A nanobody against a Leptospira response regulatory domain

The target is a response regulatory domain-containing protein from Leptospira, possibly a single domain of it: MNFWLIDDDTIYIMIAKRFLAKDGRTKKLRDFQDGEVALKQLQTLSTNSEELPDAILLDINMPFMDGWQFLDEFKKIQGGLAKKITIFMVSSSVDERDIVKANSFPEVKGYLSKPLTQDHIQRLYNDLT

The binder is a nanobody (VHH) with this starting sequence: EVQLVESGGGLVQPGGSLRLSCAASGFSVSDYSMHWVRQAPGKGLEWIGRISFEGDLDYAPSLKSLVTISRDNSKNTLYLQMNSLRAEDTATYYCVRITIYPGNYYQAHWGQGTTVTVSS

Here is the predicted structure of the unmutated complex.
């Protein structure tokens, strides 16, 4: 499994990468602090299924392009990508309206509160396999 | 298997009232936070309200005086009562369950929806 983390919180990224890297099923990890940069990389890699992520951990609250704006743009490009990409929304707070909104996007499988935990890793892989 | 089946939609005249039902199976509605949302043709999703597993009610401010959410635990059914219906209430109505997994991982499970048409 290839994972991308799109989050402006460098501490969260560092911890999340450590948890994901411990699982032997994790193949590649990339991180982006800017959603527009991540979208551009998805388009650049559009025909390269080996380098495309299988899953994205997407933060809701980011400067410039927030997680909702990312989802709106991702919706426009996903049909041209070489494989299906599953999105998990991430937030430091729990708002049930945001959970409902997130899961209204067909690409979004689940919603996680920060910080990333071992239980999250198990759940992510259960939903991806 | 978790299932949510909405019913009670149809054609209704402006000023009328309608009660929608959401029959749940595979879980008890009293154990989960349950929501109503709607989508008008060509529009985005609009959140209507929720009933928490504790029974606390919360509504969209613009709809608060027009809608009531309730549940009947003996029938395992969620209800949406709508009053003073207008053309802008024409939409597909969905019930949604929030599920919490260990470690604060959340998912929402959606019904298939029921269509309400308000037309004179």
């Amino acid at each position: 499994m290839n994972f991308w983390l799109i989050d402006d919180d460098t501490i969260y990224i560092m911890i999340a990468k450590r948890f994901l890297a411990k699982d032997g099923r994790t193949k590649k990890l990339r991180d982006f602090q800017d959603g527009e940069v991540a979208l551009k990389q998805l388009q650049t890699l559009s025909t390269n299924s080996e380098e495309l992520p299988d899953a994205i951990l997407l933060d809701i609250n980011m400067p410039f392009m927030d997680g909702w704006q990312f989802l709106d743009e991702f919706k426009k490009i996903q049909g041209g990508l070489a494989k299906k990409i599953t999105i998990f929304m991430v937030s430091s707070s729990v708002d049930e309206r945001d959970i409902v909104k997130a899961n209204s996007f067909p690409e979004v499988k689940g919603y996680l509160s920060k910080p990333l935990t071992q239980d999250h890793i198990q759940r992510l892989y259960n939903d991806l396999t | 298997e978790v299932q949510l089946v909405e019913s009670g939609g149809g054609l209704v005249q402006p000023g009328g009232s309608l009660r929608l039902s959401c029959a749940a199976s595979g879980f008890s509605v009293s154990d989960y936070s349950m929501h109503w949302v709607r989508q008008a043709p060509g529009k985005g999703l609009e959140w209507i309200g929720r009933i928490s597993f504790e029974g606390d009610l919360d509504y969209a401010p613009s709809l608060k005086s027009l809608v009531t959410i309730s549940r009947d635990n003996s029938k395992n059914t969620l209800y949406l009562q709508m009053n003073s219906l207008r053309a802008e209430d024409t939409a597909t109505y969905y019930c949604v369950r929030i599920t919490i997994y260990p470690g604060n991982y959340y998912q929402a499970h959606w019904g298939q929806g029921t269509t309400v048409t308000v037309s004179s």

The site spans a target helix bearing Glu96, Ile99, Val100 and Asn103, a strand from Tyr111 to Ser113, and a helical surface bearing His120, Arg123 and Asp127. The binder's CDR3 loop runs along the strand and reaches both helical regions, while CDR1 and CDR2 meet target Glu96. Numbering is sequential along each chain and follows no antibody scheme.

All structures and effects on binding here are computed predictions, not measurements.

Design 1. The mutation p.Ser33Leu replaces a CDR1 serine that hydrogen-bonds to target Glu96. The modeled complex suggests much looser binding than for the starting design, which remains the current lead. No reliable pose emerges. Leucine has no hydroxyl to offer the carboxylate, and its bulk may also crowd it.

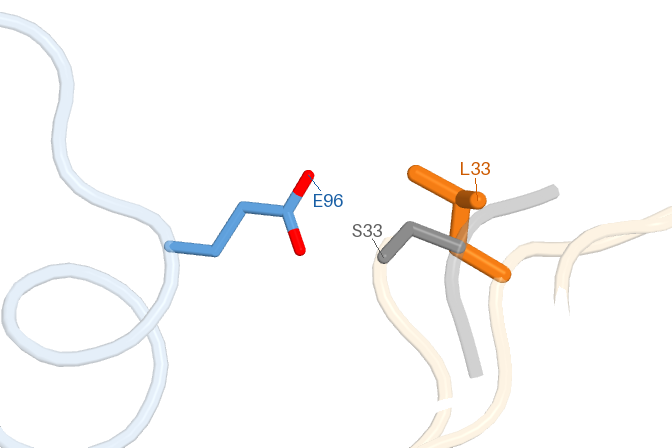
The mutation p.Ser33Leu beside target Glu96, with the old side chain gray, the new one orange and target residues blue. Here and below, any dashes link polar atoms that lie close in one sampled model; the text goes by what most predictions agree on, which may be fewer bonds.

Design 2. In CDR3, p.Asn104Gly removes the side chain of a residue that pairs backbone to backbone with target Ser113. I'd call this a predicted winner for binding, and it becomes the current lead. Glycine keeps the pairing and adds backbone hydrogen bonds to target Ser113 and His120. Its conformational freedom probably lets the loop settle against both.

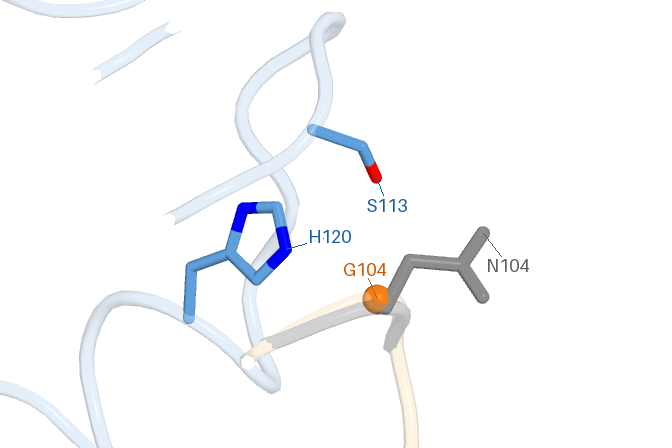
The mutation p.Asn104Gly with target Ser113 and His120.

Design 3. The mutation p.Tyr101Glu puts an acid in place of a CDR3 ring that rests against target Arg123. It would seem to leave predicted affinity lower than the current lead's. Glutamate still touches the arginine and forms a salt bridge with it, and binder Pro102 adds a backbone hydrogen bond there, but binder Tyr105 loses target Phe88. The charge pair may not repay the loss of aromatic packing.

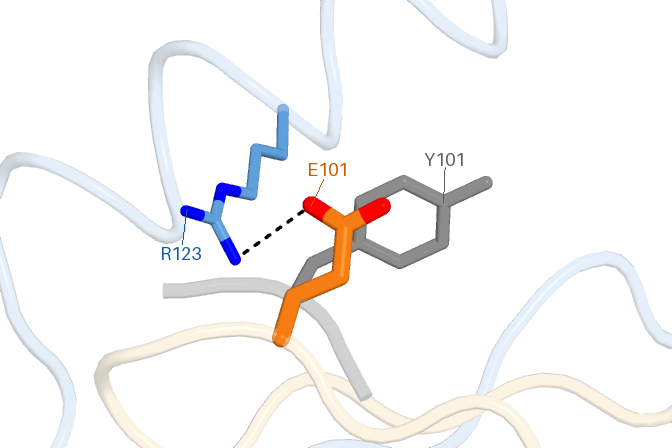
The mutation p.Tyr101Glu with target Arg123.

Design 4. In CDR3, p.Gly103His adds a ring to a residue whose backbone hydrogen-bonds to target His120. Modeling suggests far looser binding than for the current lead. The binder cannot be placed with confidence, but histidine is plausibly too large for this close approach to the target.

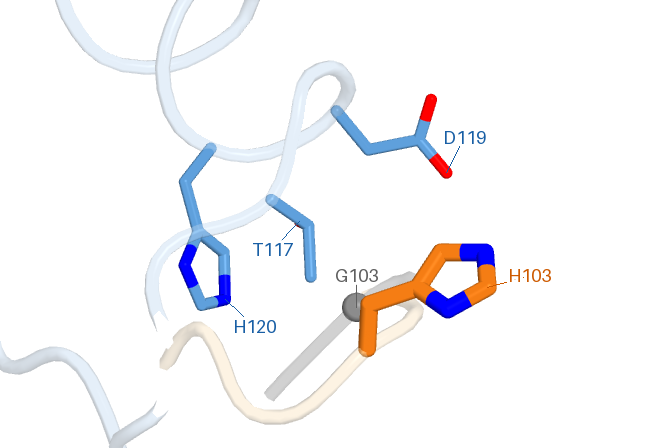
The mutation p.Gly103His with target Thr117, Asp119 and His120.

Design 5. The mutation p.Ile98Val trims one carbon from a CDR3 side chain lying against target Glu96, Ile99 and Val100. I'd call it a predicted winner by a wide margin, and it joins p.Asn104Gly in the current lead. Valine keeps the first two contacts and releases target Val100. Binder Ala108 now reaches target Ile99, while binder Gln107 loses its hydrogen bond to target Asp127. The smaller residue likely lets CDR3 sit more snugly on the helix.

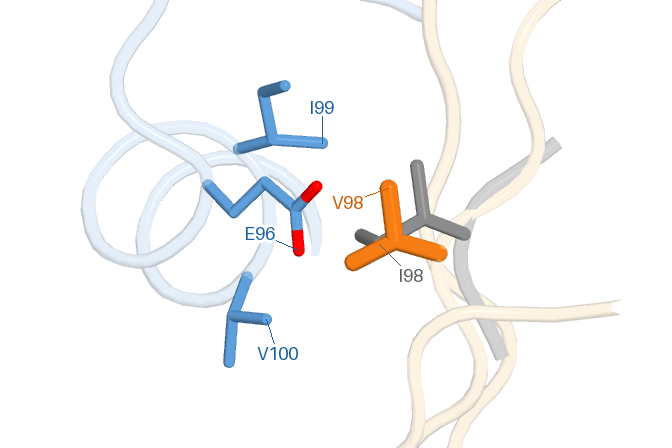
The mutation p.Ile98Val with target Glu96, Ile99 and Val100.

Design 6. With p.Tyr101Asp, a short acid replaces the CDR3 tyrosine on target Arg123. Predicted affinity would seem to fall far below the current lead's. Aspartate forms a salt bridge but no longer packs against the arginine. Binder Tyr105 trades target Phe88 and Gly110 for His120, and binder Ala108 leaves target Ile99. Both acids thus appear to disturb the loop's seating despite their complementary charge.

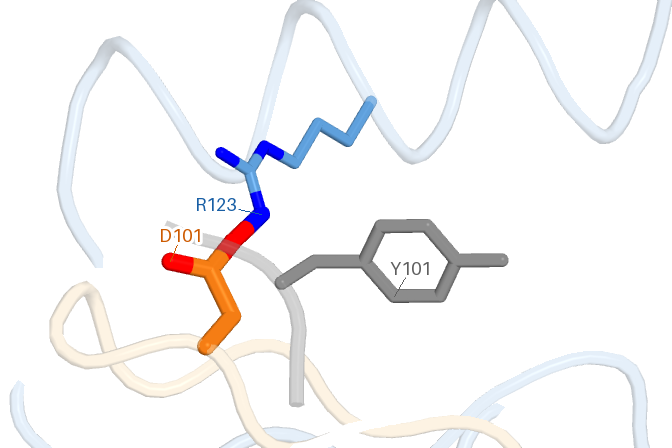
The mutation p.Tyr101Asp with target Arg123.

Design 7. The mutation p.Asp56Glu lengthens a CDR2 acid that has no persistent contact with the target. The modeled complex suggests essentially unchanged binding, and the current lead stays. Glutamate finds no partner either, as might be expected of a conservative change away from the interface.

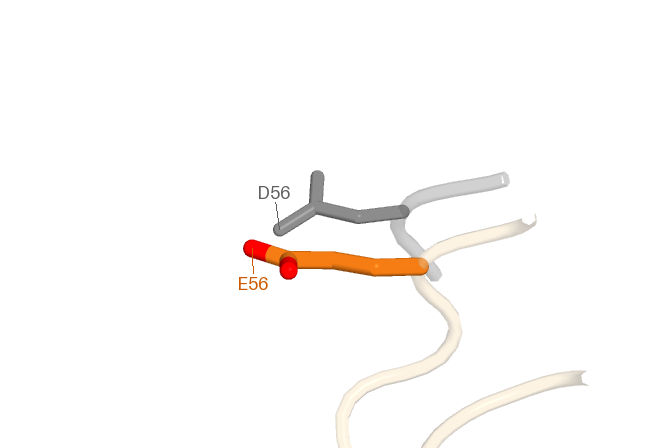
The mutation p.Asp56Glu, with no target residue near enough to draw.

Design 8. In CDR3, p.Val98Leu enlarges the valine that touches target Glu96 and Ile99. I'd call this a predicted loser against the current lead. Leucine keeps both contacts and binder Gln107 regains its bond to target Asp127, but binder Ala108 parts from target Ile99. The extra volume probably props the loop away from the helix.

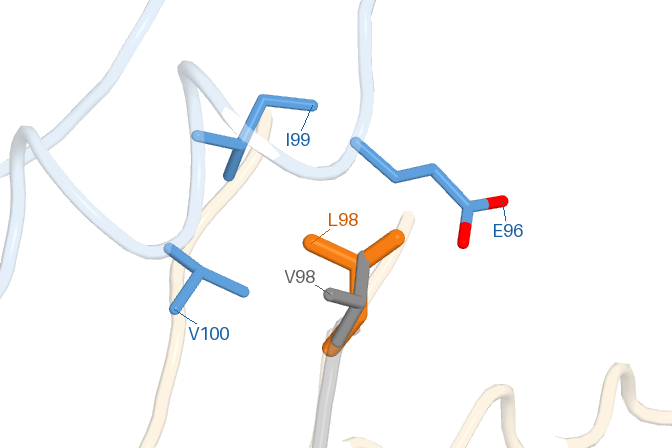
The mutation p.Val98Leu with target Glu96, Ile99 and Val100.

Design 9. The mutation p.Ile100Thr puts a smaller, polar residue at a CDR3 position that makes no lasting target contact. It would seem to leave predicted affinity higher, and it is carried into the current lead. Threonine makes no lasting contact either, so the contacts do not explain the gain. It may better suit the solvent or the loop's shape.

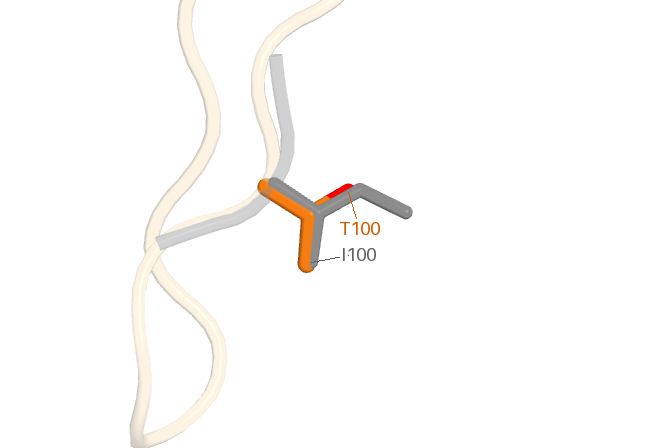
The mutation p.Ile100Thr, with no target residue near enough to draw.

Design 10. The mutation p.Tyr105His alters a CDR3 residue that nestles among target Phe88, Gly110, Leu112, Arg123 and Asp127 and hydrogen-bonds to the last. The modeled complex suggests much looser binding than for the current lead. Histidine hydrogen-bonds to target Arg123 and Asp127 but packs only against Leu112 and Arg123. The smaller, more polar ring apparently underfills this pocket.

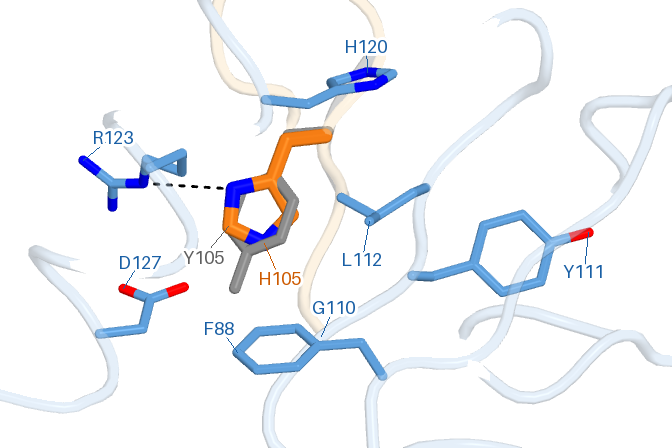
The mutation p.Tyr105His with target Phe88, Gly110, Tyr111, Leu112, His120, Arg123 and Asp127.

Design 11. In CDR2, p.Arg50Ile replaces the arginine that forms a salt bridge with target Glu96. I'd call it a loser for predicted binding, and the current lead stands. Isoleucine only grazes the glutamate. Being short and uncharged, it presumably leaves that acid less well compensated.

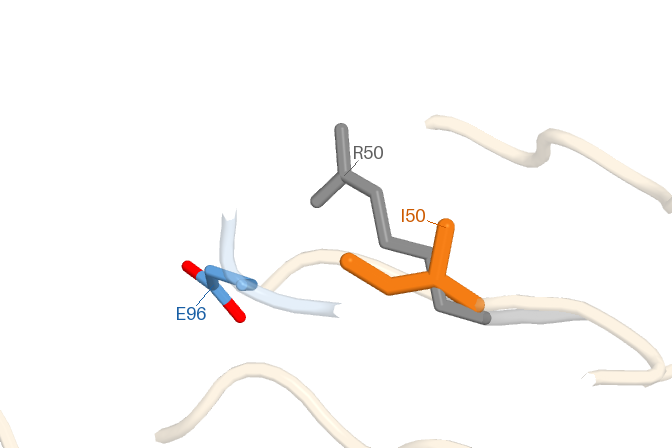
The mutation p.Arg50Ile with target Glu96.

Design 12. The mutation p.Gly103Ser gives a small side chain to the CDR3 glycine bonded to target His120. Predicted affinity would seem to stay about where it was, and the mutation is not kept. Serine preserves the backbone bond and also touches and hydrogen-bonds to target Asp119. There appears to be room for a small residue, though the new bond may only offset the cost of displacing water.

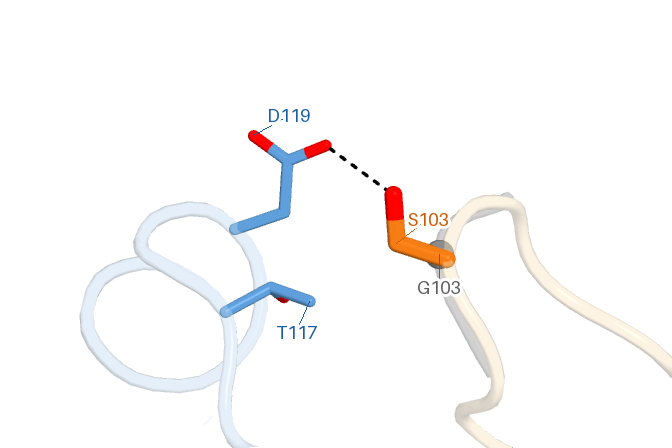
The mutation p.Gly103Ser with target Thr117 and Asp119.

Design 13. In CDR3, p.Tyr106Leu replaces a tyrosine that lies against target Val94, Ile99 and Tyr111 and pairs with the backbone of the last. The modeled complex suggests far looser binding than for the current lead. Leucine retains all these partners, but its neighbors suffer: binder Gly104 loses its bond to target His120, binder Tyr105 its packing against target Asp127, and binder Ala108 its contact with target Ile99. The broad ring may help position the whole loop.

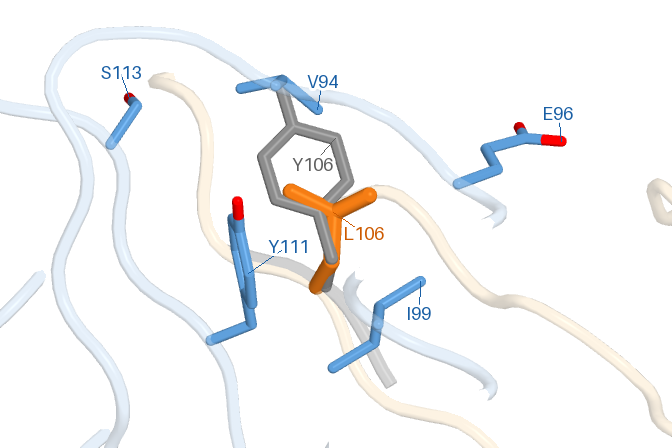
The mutation p.Tyr106Leu with target Val94, Glu96, Ile99, Tyr111 and Ser113.

Design 14. The mutation p.Val98Ile restores the starting residue where CDR3 meets target Glu96 and Ile99. I'd call it a predicted loser against the current lead. Isoleucine again reaches target Val100, and binder Gln107 bonds to target Asp127. However, binder Tyr105 stops packing against that aspartate, and binder Ala108 loses both target Ile99 and a backbone bond to target Asn103. As with leucine, one extra carbon seems to unseat the loop.

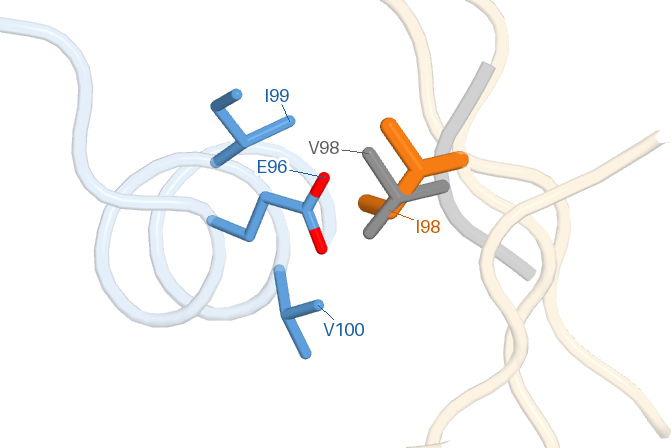
The mutation p.Val98Ile with target Glu96, Ile99 and Val100.

Design 15. With p.Tyr106Ile, a beta-branched residue replaces the CDR3 ring on target Val94, Ile99 and Tyr111. It would seem to leave predicted affinity far below the current lead's. No dependable pose is available to show contacts. Taken with leucine, the result suggests that hydrophobicity alone cannot replace tyrosine's size and flat shape.

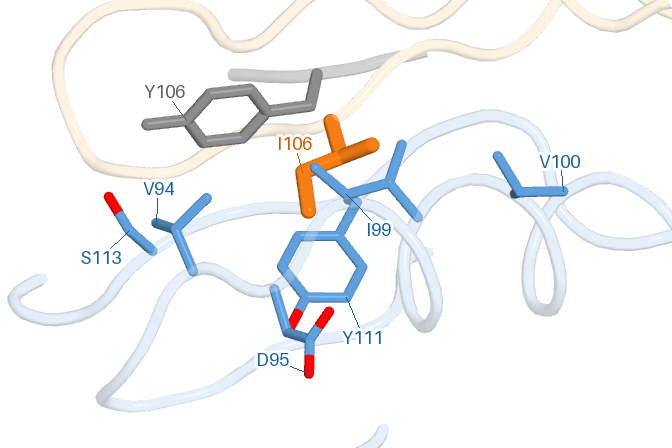
The mutation p.Tyr106Ile, laid onto the earlier design's pose, with target Val94, Asp95, Ile99, Val100, Tyr111 and Ser113.

Design 16. The mutation p.Ala108His enlarges a CDR3 alanine that touches target Ile99 and Asn103 and bonds to the latter through its backbone. Modeling suggests much looser binding than for the current lead. The pose is uncertain, but a ring probably cannot fit where a methyl group meets the helix.

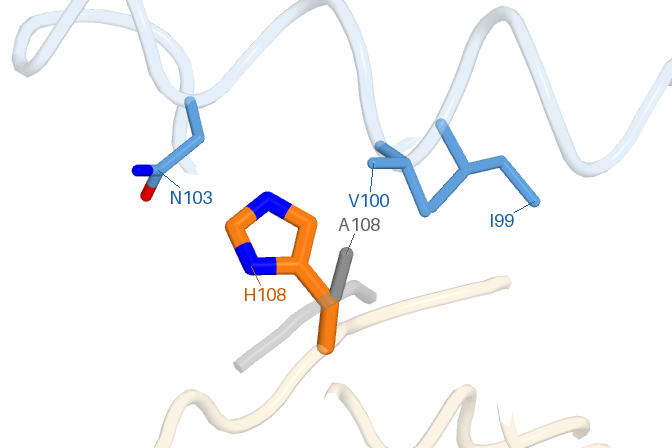
The mutation p.Ala108His with target Ile99, Val100 and Asn103.

The best overall is design 9, which carries p.Ile98Val, p.Ile100Thr and p.Asn104Gly. Its interface is modeled with confidence, and it is predicted to bind far better than the starting design.

Its sequence is: EVQLVESGGGLVQPGGSLRLSCAASGFSVSDYSMHWVRQAPGKGLEWIGRISFEGDLDYAPSLKSLVTISRDNSKNTLYLQMNSLRAEDTATYYCVRVTTYPGGYYQAHWGQGTTVTVSS

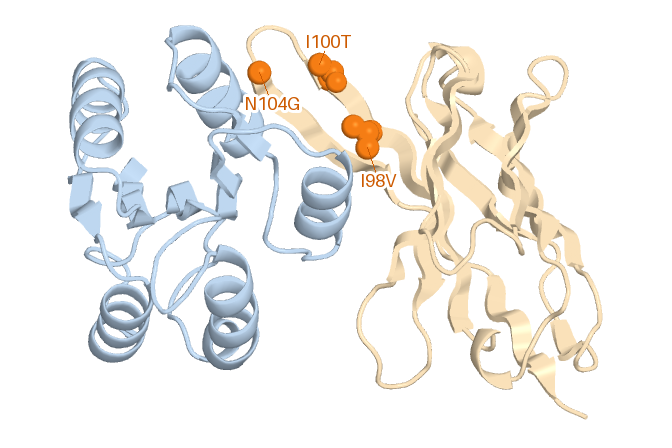
The whole final complex, with the target pale blue, the binder pale orange and the side chains that differ from the start as orange spheres.

Against this target, the predictions favor a CDR3 that pairs with the backbone of target Tyr111 and Ser113 and presents two tyrosines. Binder Tyr105 fills the pocket between target Phe88 and Asp127, and binder Tyr106 covers target Val94, Ile99 and Tyr111. Binder Tyr101 suits target Arg123 better than either acid does. Target Glu96 is best met by polar and positive groups, here binder Ser33, His35 and Arg50, although His35 is not varied. Binder Trp47, Val96 and Trp110, also untested, pack along the same helix.

Elsewhere in CDR3 the predictions favor small residues: valine at binder position 98, glycine or serine at 103, glycine at 104, alanine at 108 and, away from the target, threonine at 100. They argue against bulk at 98, 103 or 108, aliphatic replacements at 33 or 50, and smaller substitutes for the three tyrosines. An added hydrogen bond or salt bridge is not predicted to help when it comes at the expense of the loop's close fit.